An arginine on a helix of the ribosome assembly RNA-binding protein YhbY, from Gammaproteobacteria, stood out at the site studied here. Lysines, histidines and another arginine shared this basic stretch of the target, with a strand lying alongside. The binder was a nanobody (VHH).

Target sequence: MELNGKQKRHLRGLGHELHPLVTIAGKGLSESVLAELDQTLEHHELIKVKISAGERDEKKALIAEMVEKSKATLVQTIGHTALLYRKAQQPKLQVPKK

Starting binder: QVQLVESGGGLVQPGGSLRLSCAASGFTVSEAYMYWVRQAPGKGPEWLSHMDEDGDFIKYTDSVKGRFTISRDNAKNTLYLQMNSLKPDDTAVYYCVADFDDDDGPLYWGQGTQVTVSS

Predicted structure:
Amino acid sequence: MELNGKQKRHLRGLGHELHPLVTIAGKGLSESVLAELDQTLEHHELIKVKISAGERDEKKALIAEMVEKSKATLVQTIGHTALLYRKAQQPKLQVPKK
Amino acid sequence: QVQLVESGGGLVQPGGSLRLSCAASGFTVSEAYMYWVRQAPGKGPEWLSHMDEDGDFIKYTDSVKGRFTISRDNAKNTLYLQMNSLKPDDTAVYYCVADFDDDDGPLYWGQGTQVTVSS
Repeated sequence: MELNGKQKRHLRGLGHELHPLVTIAGKGLSESVLAELDQTLEHHELIKVKISAGERDEKKALIAEMVEKSKATLVQTIGHTALLYRKAQQPKLQVPKK
Repeated sequence: QVQLVESGGGLVQPGGSLRLSCAASGFTVSEAYMYWVRQAPGKGPEWLSHMDEDGDFIKYTDSVKGRFTISRDNAKNTLYLQMNSLKPDDTAVYYCVADFDDDDGPLYWGQGTQVTVSS
């Protein structure tokens, strides 16, 4: 599901008060980290993920892999934090349509 | 060329009211996700309220719910914050912030207006 600009702006608006719930550290995206990410996305739909990568290219690669494997949408990147959205099977957030 | 100019701040006693204005130029407020943010001395920014492009999604942080009201006048390209029942804890610089990017581009900030609540 591809978000448009209006939808992304809305999700960014909701994200400013969020605190990171998941951290990606030295080993990258282990099976246990991916399971945590999946459960957290299903429960909250919109989450912040802290990325503890030391290098810019390493951070970009981890974000890309995380997005691909979680099937989430990257809504915003701020420093070492990525804001991700994935609609749950029972949706909780009201997101503007179209 | 994008500009946000806040006004209406000042000194007010506890229990008083102020209305802040944010005159926008270089973009249309009804095409932007608009915010009010405040920053008190020694604290990080507090995201107080926002309004989506259509005015359908309005949110307030808990500390201001019931006391503050966000609104806008599209004809004047201006965003407002009505602040009632002001408390000393509301003392801060108040900023208007705009998001009109389709991806994760920059947010645009005004210069801020000072609000001081003191007896």

All structures and binding outcomes were computed, and none was tested by experiment. Numbering ran sequentially along each chain, without an antibody scheme. At the start, that arginine, Arg9, met all of the binder's CDR loops. Each step altered the running best and was compared with it.

In step 1, p.Asp104Leu in the binder was expected to raise affinity for the target. The CDR3 aspartate had only grazed target Arg12, Val75, Gln76 and Thr77, whereas leucine settled against Leu74 and Val75 on the strand. A nonpolar side chain probably suited this hydrophobic patch better than a carboxylate. The substitution was carried forward.

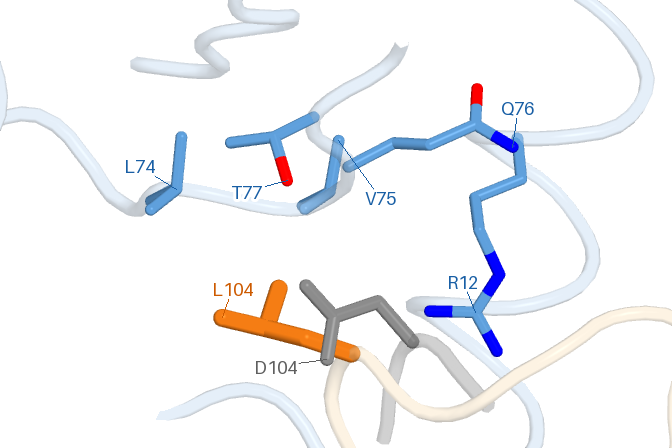
Binder p.Asp104Leu, old side chain gray and new orange, with target Arg12, Leu74, Val75, Gln76 and Thr77 in blue. The close-ups each come from a single predicted structure, whose polar contacts are dashed; some don't hold up in repeat predictions, and the text doesn't count them.

In silico, p.Phe100Trp/p.Leu107Phe lowered affinity in step 2. Either ring at CDR3 position 100 merely brushed target Arg9. Binder Leu107 had skimmed target His16 and Gln76, while phenylalanine lay against Arg12 and His16. The added packing did not explain the decline, and the pair was dropped.

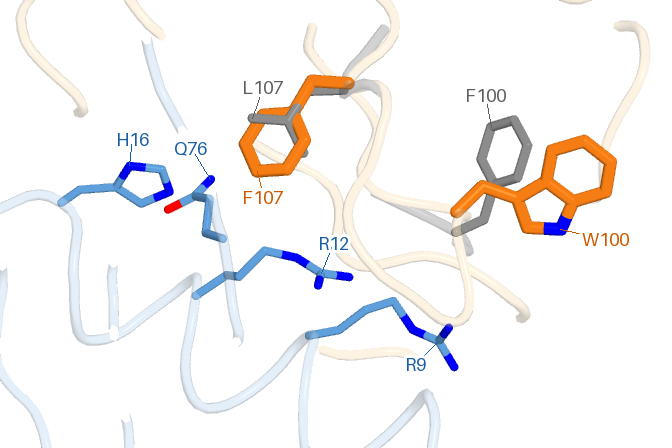
Binder p.Phe100Trp/p.Leu107Phe with target Arg9, Arg12, His16 and Gln76.

With p.Phe57Gln/p.Leu107Val in step 3, the predicted association seemed to deteriorate sharply. Phe57 in CDR2 had rested on target His10, while binder Leu107 had made only marginal contact. The variant could not be placed reliably, so its contacts were unknown and neither substitution could be singled out. Both were discarded.

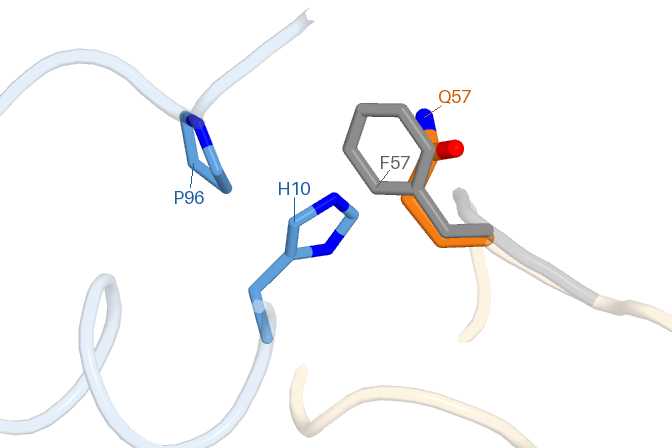
Binder p.Phe57Gln, overlaid on the earlier design's pose, with target His10 and Pro96.

Once p.Leu107Tyr was in place in step 4, the binder was predicted to bind more tightly. Where leucine had hardly reached, this CDR3 tyrosine packed against target His16 and Gln76 and hydrogen-bonded to both. A ring with a polar tip apparently suited these polar neighbours, although binder Tyr35 lost its own hydrogen bond to His16. The variant became the running best.

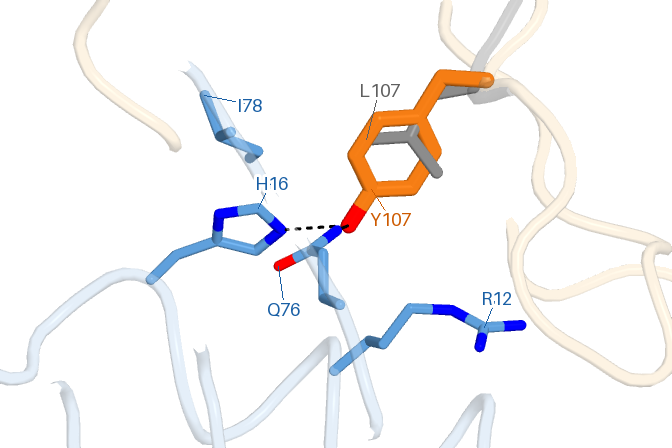
Binder p.Leu107Tyr with target Arg12, His16, Gln76 and Ile78.

Step 5 set p.Phe57Asn against the running best: much weaker, by prediction. Asparagine replaced ring packing on target His10 with a hydrogen bond. Binder Phe100 gained a backbone hydrogen bond to target Arg9, but binder Tyr35 lost its bond to target Gly13, and binder Asp101 and Asp103 lost their backbone bonds to target Arg12. The ring may have helped seat the wider interface, and it was retained.

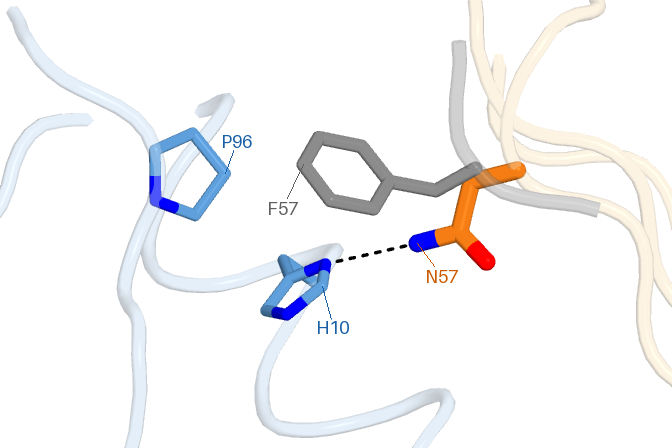
Binder p.Phe57Asn with target His10 and Pro96.

Put simply, p.Asp102Tyr in step 6 made the modelled binder stick far less tightly. The CDR3 aspartate had nestled against target Gly5 and formed a salt bridge with Arg9. Tyrosine yielded no dependable arrangement, plausibly because the charge pairing was gone and a ring fitted poorly against the helix. Aspartate stayed.

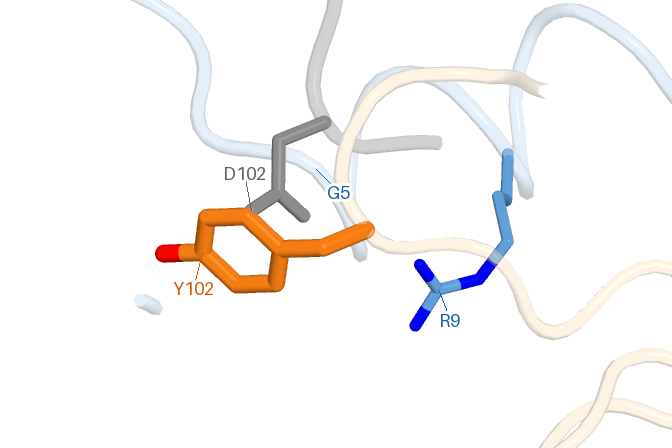
Binder p.Asp102Tyr with target Gly5 and Arg9.

In step 7, p.Asp99Tyr was expected to lower affinity greatly. Asp99 in CDR3 had lain against target Arg9 and formed a salt bridge with Arg12, whereas the variant's placement was uncertain. Removing an acid from beside these arginines was the likely cost, and the substitution was rejected.

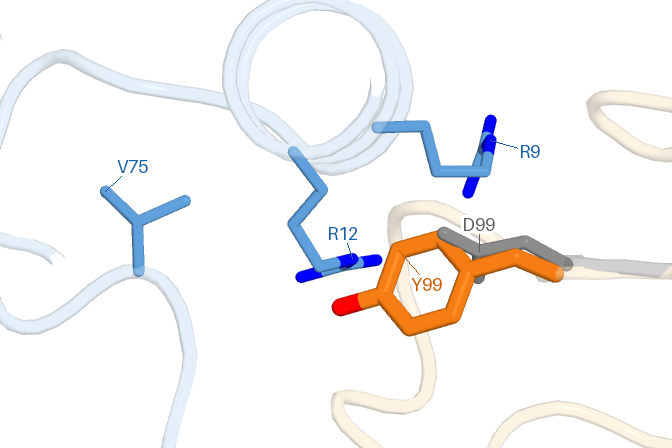
Binder p.Asp99Tyr, overlaid on the earlier design's pose, with target Arg9, Arg12 and Val75.

In silico, p.Tyr35Trp reduced affinity in step 8. Tryptophan in CDR1 still covered target Gly13 and His16 but lacked tyrosine's hydrogen bond to the Gly13 backbone. Binder His50 and Tyr107 also lost their packing against target Gly13 and Gln76, respectively, suggesting that the larger ring disturbed its neighbours. Tyrosine was kept.

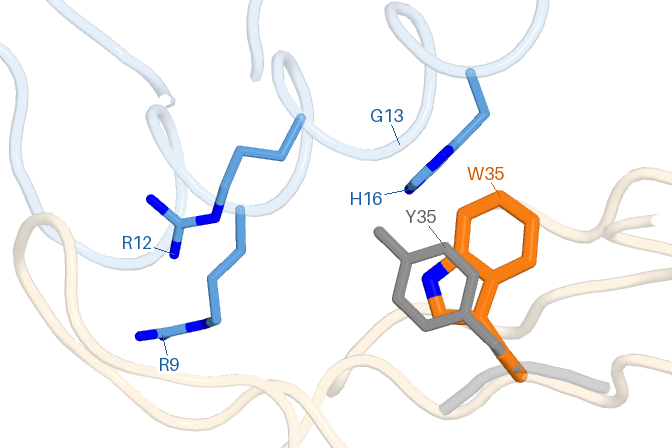
Binder p.Tyr35Trp with target Arg9, Arg12, Gly13 and His16.

With p.Asp54Asn in step 9, the predicted association seemed to hold. The CDR2 aspartate's salt bridge to target Lys6 dwindled to a faint contact from the neutral amide. That bridge apparently contributed little, as is common for charge pairs that compete with water. The running best was unchanged.

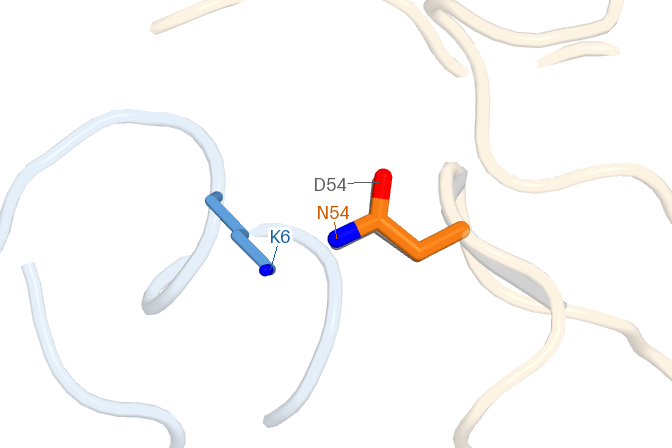
Binder p.Asp54Asn with target Lys6.

Once p.Asp99Glu/p.Leu104Ala was in place in step 10, the binder was predicted to bind far more loosely. Glutamate lengthened the acid that had paired with target Arg12, and alanine truncated the side chain that had covered target Leu74 and Val75. No trustworthy complex emerged. Either substitution could have been responsible, and neither was kept.

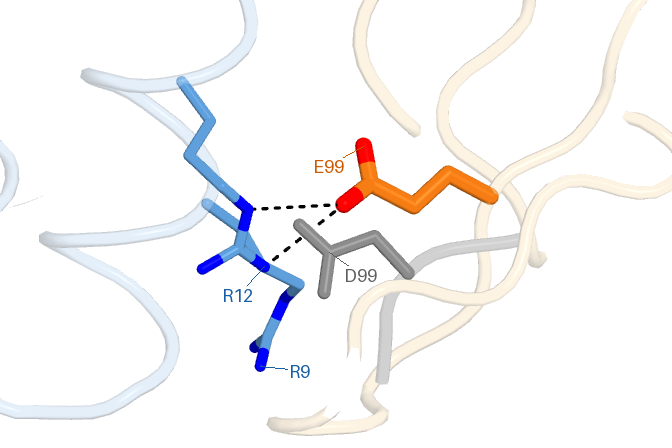
Binder p.Asp99Glu with target Arg9 and Arg12.

Step 11 compared p.Asp99Ala with the running best: much weaker, as computed. Alanine could not supply the salt bridge to target Arg12, and the binder found no convincing position. Since small and large neutral residues had both fared badly, the missing carboxylate was a likelier cause than crowding. Aspartate remained.

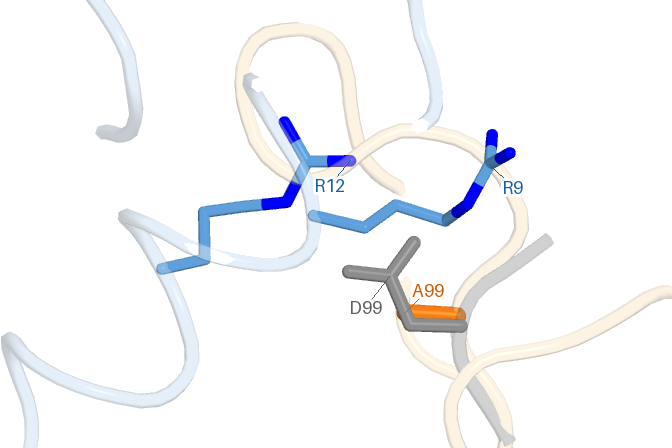
Binder p.Asp99Ala, overlaid on the earlier design's pose, with target Arg9 and Arg12.

In plain terms, p.Phe100Trp alone in step 12 made the modelled binder stick less tightly. Like phenylalanine, tryptophan scarcely reached target Arg9, so the contacts offered no explanation. The substitution might also have contributed to the decline in step 2, and it was again dropped.

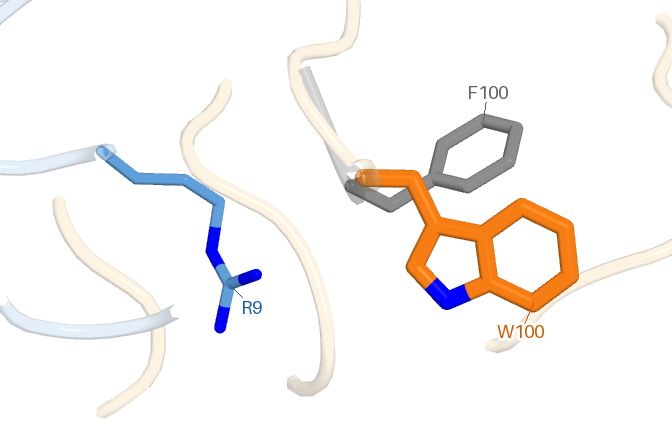
Binder p.Phe100Trp with target Arg9.

In step 13, p.Asp102His was expected to cut affinity steeply. Histidine only glanced off target Gly5 and Arg9, giving up aspartate's close fit and salt bridge. Together with the tyrosine result, this suggested a preference for a small acid here, and aspartate was retained.

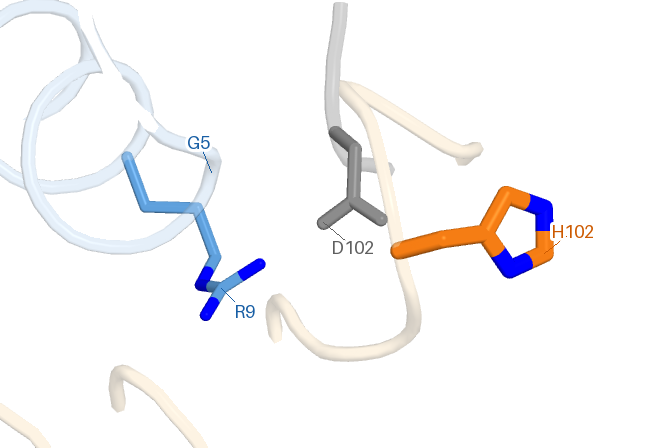
Binder p.Asp102His with target Gly5 and Arg9.

In silico, p.Asp54Gly/p.Lys59Val raised affinity in step 14. In the running best, these CDR2 residues had formed salt bridges with target Lys6 and Glu17, respectively. Neither replacement kept a lasting contact, but binder Phe57 gained packing against target Leu14. The loop may have resettled to favor hydrophobic contact, though neither substitution could be credited alone. Both were carried forward.

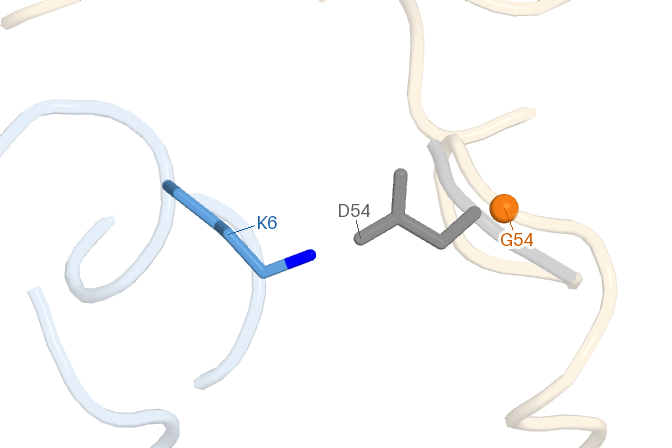
Binder p.Asp54Gly with target Lys6.

With p.Tyr35Ile in step 15, the predicted association seemed to deteriorate severely. Isoleucine lost the hydrogen bond and packing at target Gly13 and only grazed His16, while binder Tyr107 stopped packing against target Gln76. The shorter, branched side chain presumably could not span the gap to the helix. Tyrosine stayed.

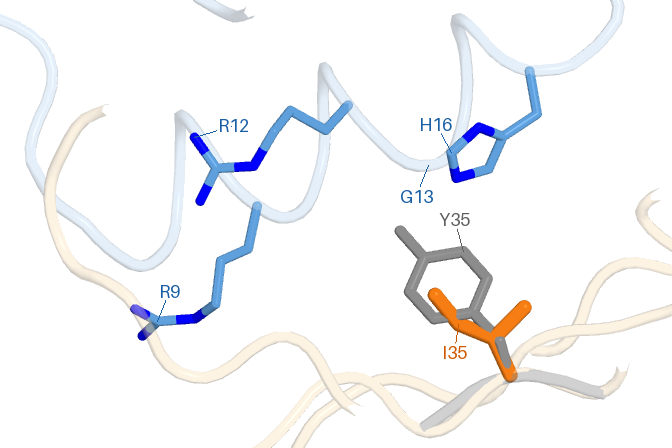
Binder p.Tyr35Ile with target Arg9, Arg12, Gly13 and His16.

Once p.Tyr33Phe/p.Leu104Lys was in place in step 16, the binder was predicted to bind much more loosely. Phenylalanine in CDR1 still lay against target Arg9 and His10 but lost the hydrogen bond to His10, and lysine let go of target Leu74 and Val75. Binder Asp101 also lost its backbone bonds to target Arg9 and Arg12, and binder Asp102 its packing against target Gly5. The missing hydroxyl, a positive charge near a basic site, or both could have been at fault. The pair was discarded.

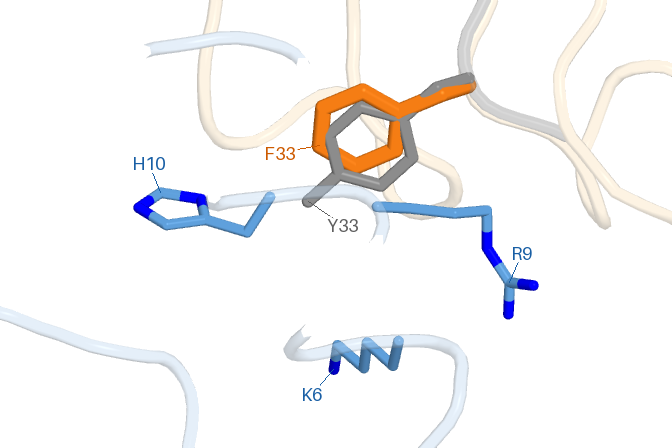
Binder p.Tyr33Phe with target Lys6, Arg9 and His10.

Step 17 weighed p.Asp101Tyr against the running best: weaker, by prediction. The backbone hydrogen bonds from this CDR3 position to target Arg9 and Arg12 survived, but binder Leu104 no longer rested on target Val75. A shifted loop or reduced negative charge might have accounted for the decline. The substitution was not kept.

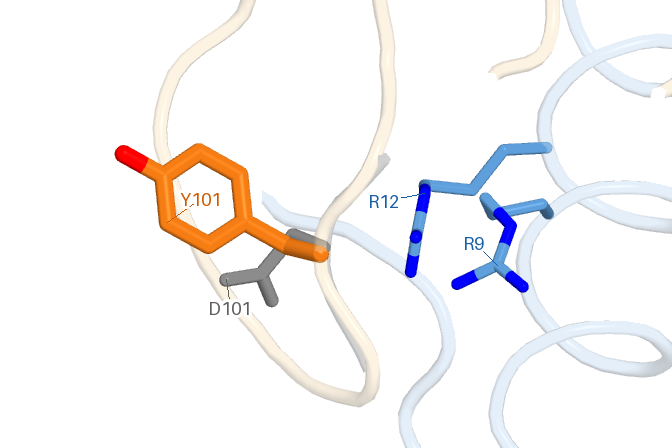
Binder p.Asp101Tyr with target Arg9 and Arg12.

The overall best came from step 14 and carried p.Asp54Gly/p.Lys59Val/p.Asp104Leu/p.Leu107Tyr. It was predicted to bind far better than the starting design, with a confidently modelled interface.

Final binder: QVQLVESGGGLVQPGGSLRLSCAASGFTVSEAYMYWVRQAPGKGPEWLSHMDEGGDFIVYTDSVKGRFTISRDNAKNTLYLQMNSLKPDDTAVYYCVADFDDDLGPYYWGQGTQVTVSS

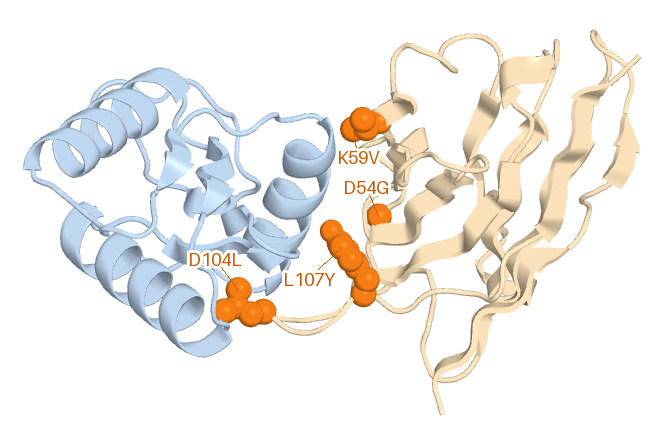
The whole final complex, target pale blue and binder pale orange, with side chains that differ from the start as orange spheres.

The predictions favored a binder that met the target's basic helix with an acidic CDR3. Binder Asp99 and Asp102, paired with target Arg12 and Arg9, tolerated none of the replacements tried, while replacing binder Asp101 cost less. Binder Glu53 and Asp103 also formed salt bridges but were never varied. Toward the strand, the models preferred hydrophobic Leu104 against target Leu74 and Val75, and the hydrogen-bonding ring of Tyr107 against target His16 and Gln76.

They also favored binder Tyr35 reaching the backbone of target Gly13, and binder Phe57 over target His10 and Leu14. Binder Tyr33 bonded to target His10, though its hydroxyl was never tested alone, and the salt bridges from binder positions 54 and 59 appeared dispensable. The changes to avoid in the binder, by prediction, were neutralizing positions 99 or 102, putting a polar amide at 57, exchanging Tyr35 for a bulkier or shorter side chain, and enlarging positions 100 or 101.